# Fitting a nanobody to a FeoA-like domain

How can a binder cover greasy side chains while satisfying the exposed backbone and charges beside them? That is the problem posed by this site on a bacterial ferrous iron transporter FeoA-like domain-containing protein.

Target: MSIGVAGPDLSARMSSASPIPLAELPDGQWATVADIPVPQDRADHDLVLRLMELGFVPGERVRIVAEGLGRRDPLAVRVGRSTFALRHHEAALILVNVHP

Starting nanobody: QVQLVESGGGSVQAGGSLRLSCAASGYTHSDYFMAWFRQAPGKGDERVAVISPSGSTANYADSVKGRFTISQDNAKNTVYLQMNSLKPEDTALYYCASLLPTESGRLRWNWGQGTQVTVSS

Structure prediction before any mutation:
């Protein structure tokens, strides 16, 4: 049974295009964290939990920070007012909907 | 059946305080991320505060940091939002949410019905 989704409809924050891994988000492009896949692998599950504790939860805005070095492993990822260095594998566990 | 019921909204003068409550049933809220969101006219939805299952980590929107505090009472299966130093800009419909698995295995916010907060100048 679906649970009382009486709050705001968050579907408008998710574009009609399929979400992509955060690791594939172009530098400087804003996106919104999509519903979070739960990995079957335990190590990946623990990583996703840690990412959620850092603020990577559905509906949150994110952006890859272009720092001038051009490197994308690790990625500098802004979530809220914080910036974290994520390894490519970590960033691949989070799906995002790219803003138009 | 999982349900979230918000209460504690109302009208208050600027500078005042309110405490919102979110009673959860059908599950143990402390097993999941819990959040407060708000929706104001002319603005999109805003994540106000998020608390981790352990309660050890809380994150706030910049607009409320230092004024609002999210907390939980596991014995009552209830999440709170203490709102101090309220401003007219805080006027909104406030929603409690729980980050729950869907049938597809993804985590998605499950929303309560909301409680109105109105702050007059």
């Amino acid at each position: 049974m679906s649970i009382g989704v009486a709050g705001p409809d968050l579907s408008a924050r998710m574009s009609s295009a399929s979400p992509i891994p955060l690791a594939e988000l172009p530098d400087g492009q804003w996106a919104t964290v999509a519903d979070i896949p739960v990995p079957q692998d335990r190590a990946d599950h623990d990583l996703v939990l840690r990412l959620m504790e850092l603020g990577f939860v559905p509906g949150e805005r994110v952006r890859i920070v272009a720092e001038g070095l051009g490197r994308r492993d690790p990625l500098a990822v802004r979530v809220g007012r914080s910036t974290f260095a994520l390894r490519h594998h970590e960033a691949a566990l989070i799906l995002v909907n790219v803003h138009p | 059946q999982v349900q979230l019921v918000e209460s504690g909204g109302g009208s208050v003068q600027a500078g005042g305080s309110l405490r919102l409550s979110c009673a959860a049933s059908g599950y143990t809220h402390s097993d999941y991320f819990m959040a407060w969101f708000r929706q104001a006219p002319g603005k999109g939805d805003e994540r106000v505060a998020v608390i981790s299952p352990s309660g050890s980590t809380a994150n706030y929107a910049d607009s409320v940091k230092g004024r609002f505090t999210i907390s939980q009472d596991n014995a009552k299966n209830t999440v709170y939002l203490q709102m101090n130093s309220l401003k007219p800009e805080d006027t909104a419909l406030y929603y409690c949410a729980s980050l729950l698995p869907t049938e597809s295995g993804r985590l998605r916010w499950n929303w309560g019905q909301g409680t109105q907060v109105t702050v007059s100048s």

Every structure here is model-generated, and its effect on binding is computed rather than measured. Numbering runs sequentially along each chain, without an antibody scheme. Each candidate carries swaps in the binder and is compared with the reference, the best design so far.

## 1. G105N

Q: Binder Gly105, in CDR3, only grazes target Ile36, Pro37 and Val38. Does G105N weaken or strengthen binding?

A: It strengthens predicted binding and becomes the reference. Asn105 packs against target Val38 and hydrogen-bonds to its backbone through both main chain and side chain, although binder Asp45 loses a hydrogen bond to target Arg13. Replacing flexible glycine may steady the loop.

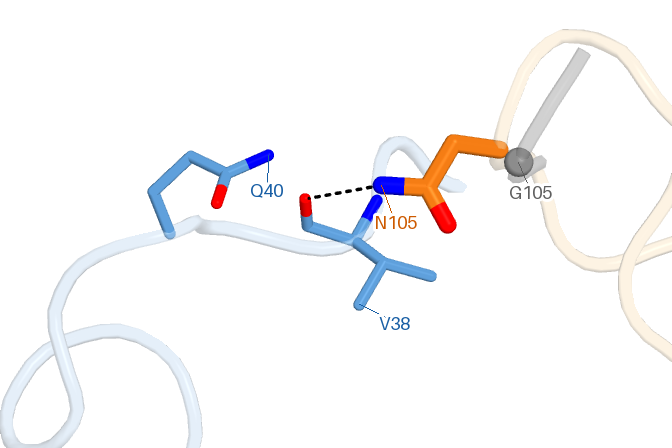
G105N beside target Val38 and Gln40, with the old side chain gray, the new one orange and target residues blue. Here and below, any dashes link polar atoms that lie close in one sampled model; a bond that most other predictions lack is treated as absent in the text.

## 2. W109Y

Q: CDR3's Trp109 rests on target Val57 and Pro58 and hydrogen-bonds to the Pro58 backbone. What does W109Y do to complex formation?

A: Complex formation is predicted to be strongly disfavoured. No reliable pose emerges. Tyrosine probably cannot reproduce the indole's breadth and hydrogen-bond geometry.

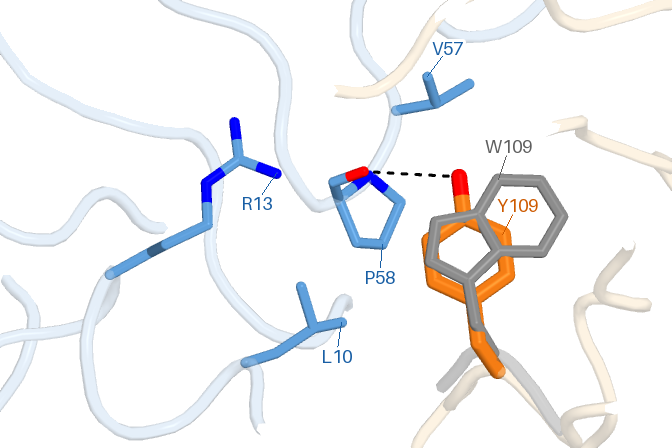
W109Y with target Leu10, Arg13, Val57 and Pro58.

## 3. L107Y

Q: CDR3's Leu107 pairs backbones with target Ile36 and lies against Val38 and Met52. Should we expect L107Y to boost binding?

A: Yes, a boost is predicted, and this becomes the reference. Tyr107 keeps those contacts, packs on target Ile36 and hydrogen-bonds to His45. Its ring seems to fill the hydrophobic space while its hydroxyl reaches a polar partner. Elsewhere, binder Ser52 meets target Glu53, and binder Asp45 loses contacts.

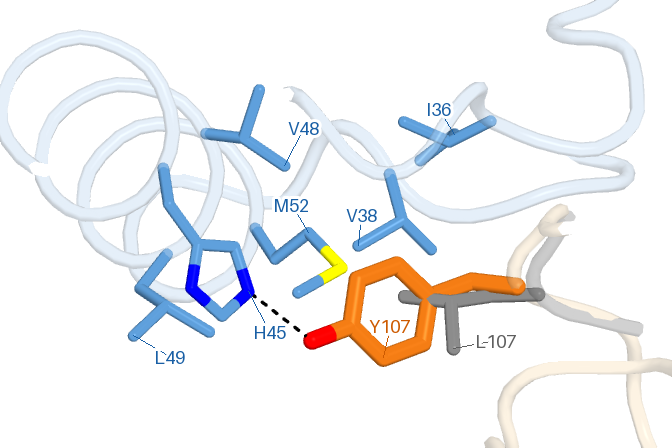
L107Y among target Ile36, Val38, His45 and Met52.

## 4. F33K

Q: CDR1's Phe33 leans on target Met52 and Glu53. If our budget covers only improvements, does F33K qualify?

A: It doesn't; predicted binding falls sharply. Lys33 touches target Val57 instead, binder Ser52 and Asn59 lose Glu53, and binder Lys65 nears the like-charged target Arg81. A flexible cation is apparently a poor substitute for the ring, even near a glutamate.

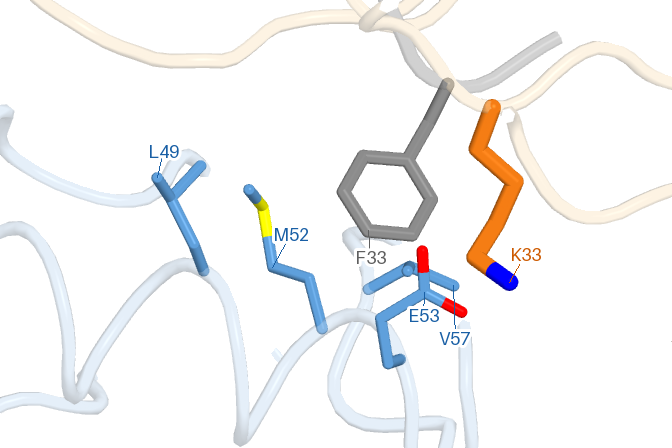
F33K with target Leu49, Met52, Glu53 and Val57.

## 5. W109L

Q: Return to Trp109, on target Val57 and Pro58. Does the nanobody bind better with W109L?

A: No, far worse by prediction, and the complex cannot be placed with confidence. Leucine is smaller and has no side-chain donor. With tyrosine also faring badly, neither greasiness nor aromaticity alone seems sufficient.

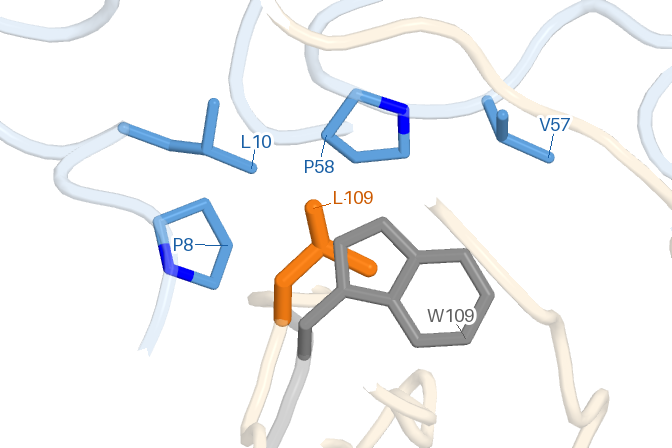
W109L with target Pro8, Leu10, Val57 and Pro58.

## 6. L99M+Y107V

Q: In CDR3, Leu99 touches target Val57 and Pro58, while Tyr107 contacts Ile36, Val38, His45 and Met52. Would L99M+Y107V bind better or worse than the reference?

A: Much worse, the prediction says, with no dependable pose. Valine lacks tyrosine's reach and methionine reshapes a hydrophobic contact, but we cannot separate their effects.

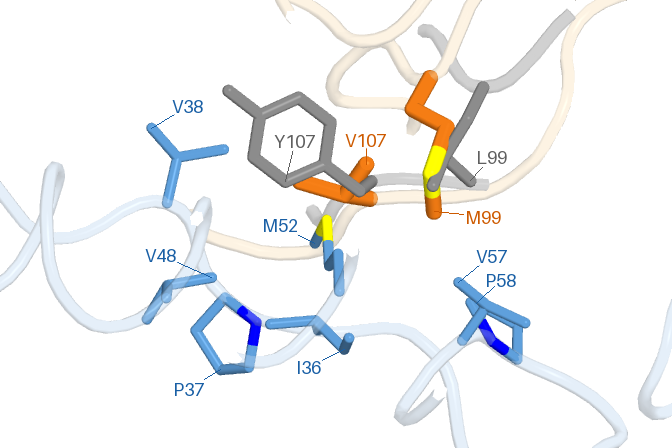
L99M+Y107V with target Ile36, Val38, Met52, Val57 and Pro58.

## 7. S56G

Q: CDR2's Ser56 has no lasting target contact. Does S56G weaken or strengthen binding?

A: Neither; predicted binding is steady, and the reference stays. Gly56 also makes no stable contact, so there is probably little to lose.

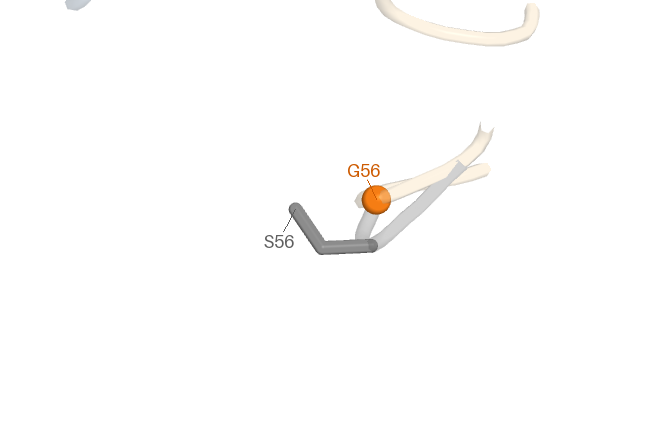
S56G, with no target residue close enough to draw.

## 8. N105Q

Q: Asn105 packs against target Val38 and hydrogen-bonds to its backbone. How does N105Q affect complex formation?

A: It is predicted to leave complex formation essentially unaffected, so Asn105 stays. Gln105 keeps only the backbone pairing with Val38, suggesting that asparagine's side-chain contacts are dispensable.

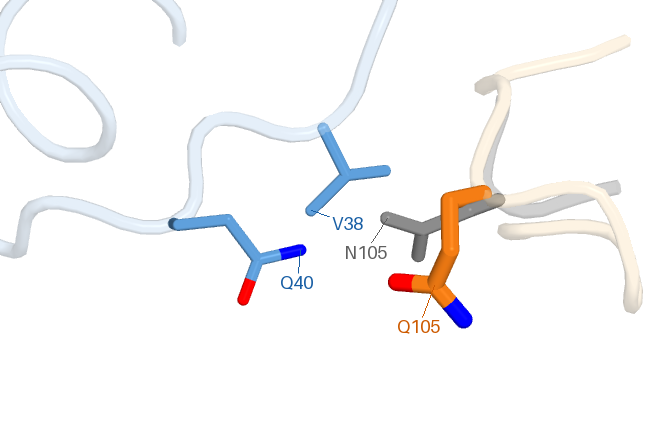
N105Q beside target Val38 and Gln40.

## 9. S52H

Q: CDR2's Ser52 sits against target Glu53. Should we expect a boost from S52H?

A: No, expect a steep decline. His52 still touches Glu53, and framework Asp45 and Trp111 even gain contacts. The contacts do not explain this result; the ring may simply be too bulky.

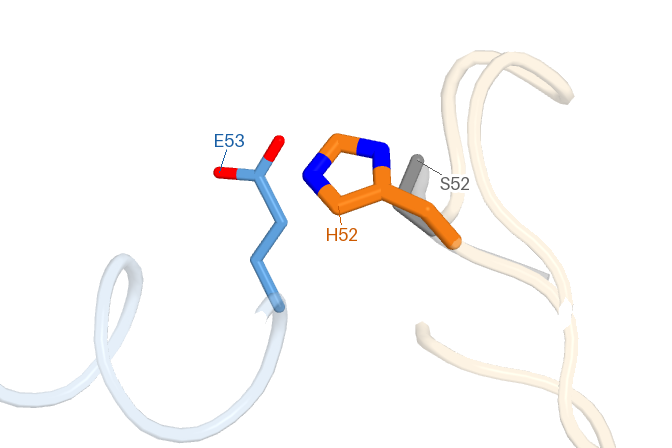
S52H beside target Glu53.

## 10. T57F

Q: CDR2's Thr57 just brushes target Glu53. Does T57F earn a place in a budget reserved for improvements?

A: It doesn't; computed binding drops heavily. Phe57 reaches target Leu54 and Gly55, but the pose shifts, binder Ser52 and Asn59 lose Glu53, and binder Lys65 approaches target Arg81. Accommodating the large ring seems to displace its neighbours.

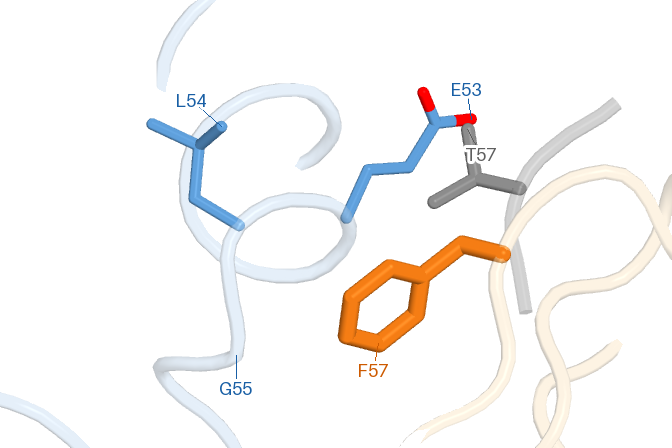
T57F with target Glu53, Leu54 and Gly55.

## 11. R108G

Q: CDR3's Arg108 packs against target Asp35 and forms a salt bridge with it. Is binding better with R108G?

A: No, it is predicted to be worse. Gly108 hardly reaches target Asp35 or Pro58, and the binder moves, losing hydrogen bonds from Asn59 and Asn105. Both the missing charge and a looser backbone could contribute.

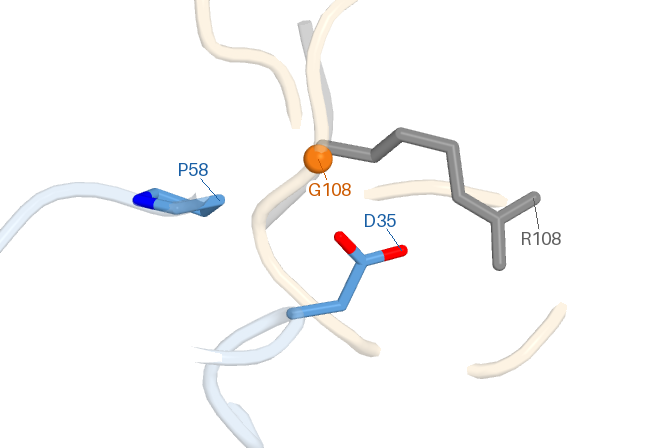
R108G with target Asp35 and Pro58.

## 12. H29I+R106H

Q: CDR1's His29 makes no consistent target contact, and CDR3's Arg106 lies along target Asp35, Ile36 and Pro37. Would H29I+R106H bind better or worse than the reference?

A: Better, by prediction, and both swaps enter the reference. Ile29 makes no steady contact either, His106 touches the same residues as arginine, and binder Asp45 regains target Pro8. These contacts offer little explanation, and neither swap can take the credit alone.

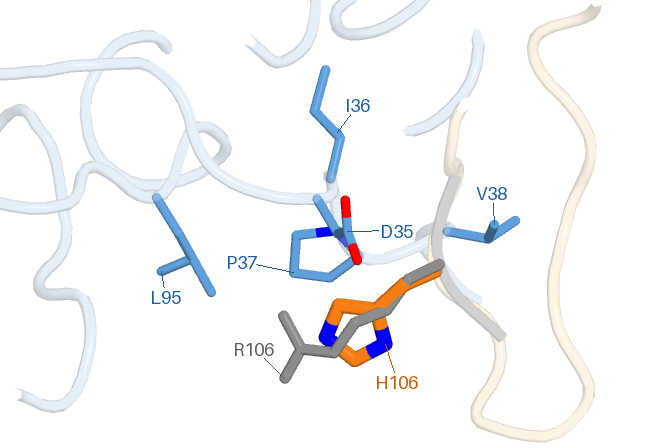
R106H with target Asp35, Ile36, Pro37, Val38 and Leu95.

## 13. T57I

Q: Thr57 is still at the fringe of target Glu53. Does T57I weaken or strengthen binding?

A: Neither; modelled binding holds level, so threonine stays. Ile57 packs against Glu53. Branched like threonine, it probably fits where phenylalanine does not.

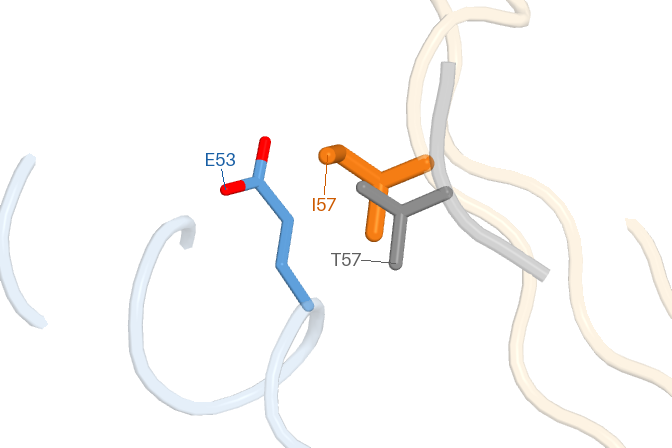
T57I beside target Glu53.

## 14. F33I+Y107R

Q: Phe33 covers target Met52 and Glu53; Tyr107 meets Ile36, Val38, His45 and Met52. What does F33I+Y107R do to complex formation?

A: It is predicted to be heavily disfavoured, with no trustworthy arrangement of the chains. Both rings on target Met52 disappear, and a charge replaces one. Either swap, or both, could be responsible.

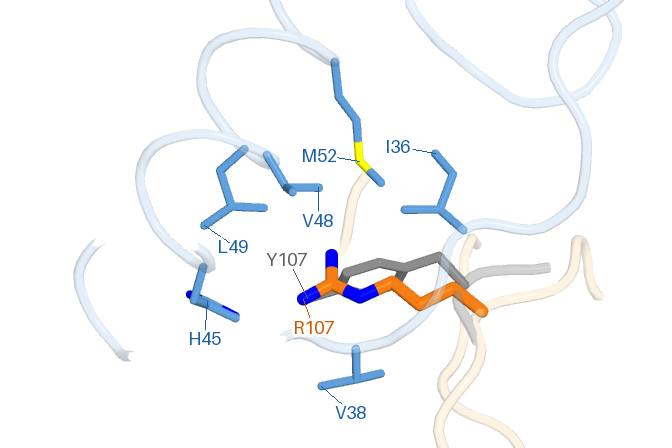
Y107R among target Ile36, Val38, His45 and Met52.

## 15. Y107D

Q: Tyr107 lies among target Ile36, Val38 and Met52 and hydrogen-bonds to His45. Should Y107D boost binding?

A: No, a large decline is predicted, and the pose becomes uncertain. A short carboxylate would probably be costly to bury where leucine and tyrosine both fit.

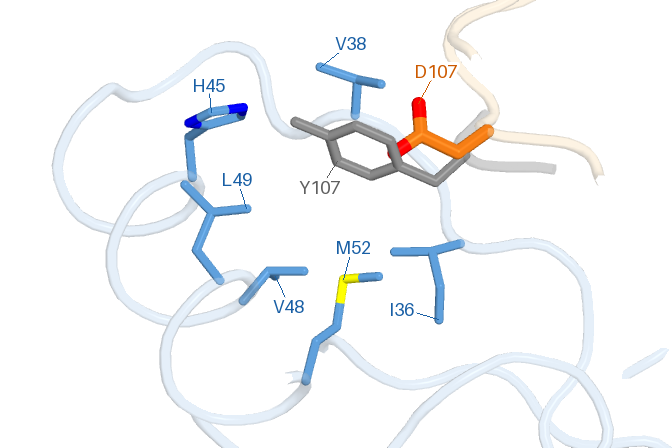
Y107D among target Ile36, Val38, His45 and Met52.

## 16. N59G

Q: CDR2's Asn59 hydrogen-bonds to the backbone of target Glu53. If we fund only improvements, does N59G qualify?

A: It doesn't; predicted binding goes down. Gly59 keeps no regular target contact, so the missing amide is the likely cause.

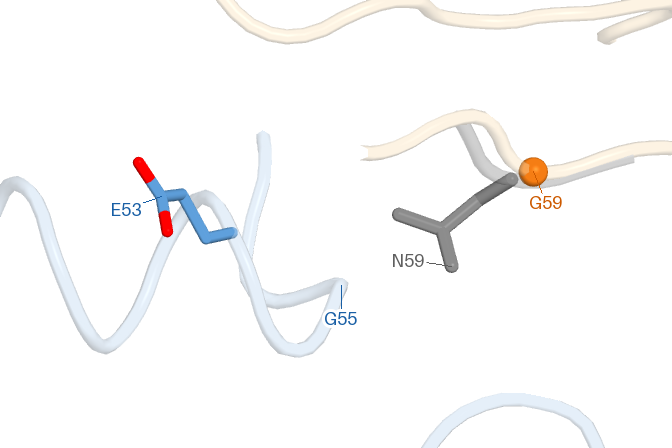
N59G with target Glu53 and Gly55.

## 17. N105M

Q: Asn105 pairs backbones with target Val38 and packs against it. Does the nanobody bind better with N105M?

A: No, about the same in the model, so Asn105 stays. Met105 preserves both contacts. Asparagine, glutamine and methionine perform alike, suggesting that the backbone pairing matters more than the side chain.

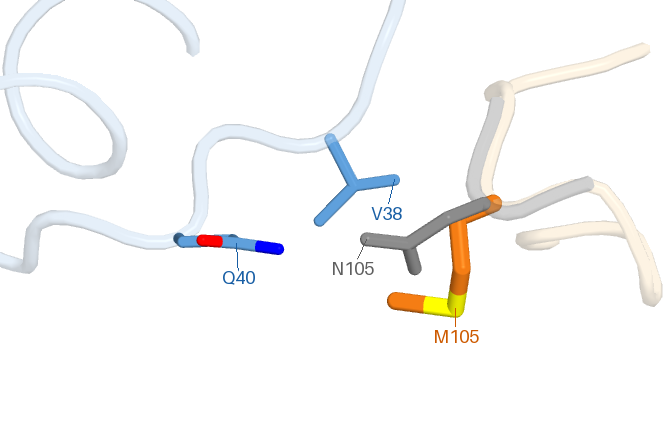
N105M beside target Val38 and Gln40.

## What this target wants

The best design is candidate 12, carrying H29I+G105N+R106H+L107Y. It is predicted to bind far better than the start, with a confidently modelled interface.

Final nanobody: QVQLVESGGGSVQAGGSLRLSCAASGYTISDYFMAWFRQAPGKGDERVAVISPSGSTANYADSVKGRFTISQDNAKNTVYLQMNSLKPEDTALYYCASLLPTESNHYRWNWGQGTQVTVSS

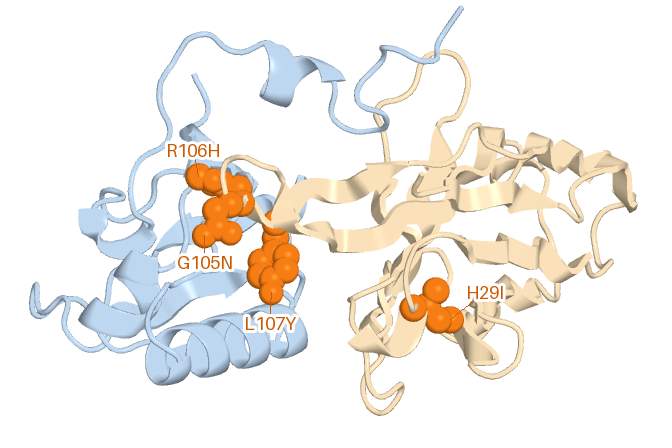
The final complex, with the target pale blue, the binder pale orange and side chains that differ from the start as orange spheres.

The predictions favour a CDR3 that pairs with the target backbone at Ile36 and Val38. On the binder, they prefer a non-glycine residue at 105, tyrosine at 107 to span the hydrophobic patch and reach target His45, arginine at 108 for target Asp35, and tryptophan at 109 over target Val57 and Pro58. His106 is supported only together with Ile29.

Around target Met52 and Glu53, they favour binder Phe33, a small residue at 52, a modest branched one at 57 and the amide of Asn59. Framework Arg47 and Asp62 form salt bridges with target Glu60 and Arg81, though no swap tests them.

The changes to avoid, on these predictions, are lysine at binder position 33, aspartate at 107, rings at 52 or 57, glycine at 59 or 108, and smaller substitutes for Trp109.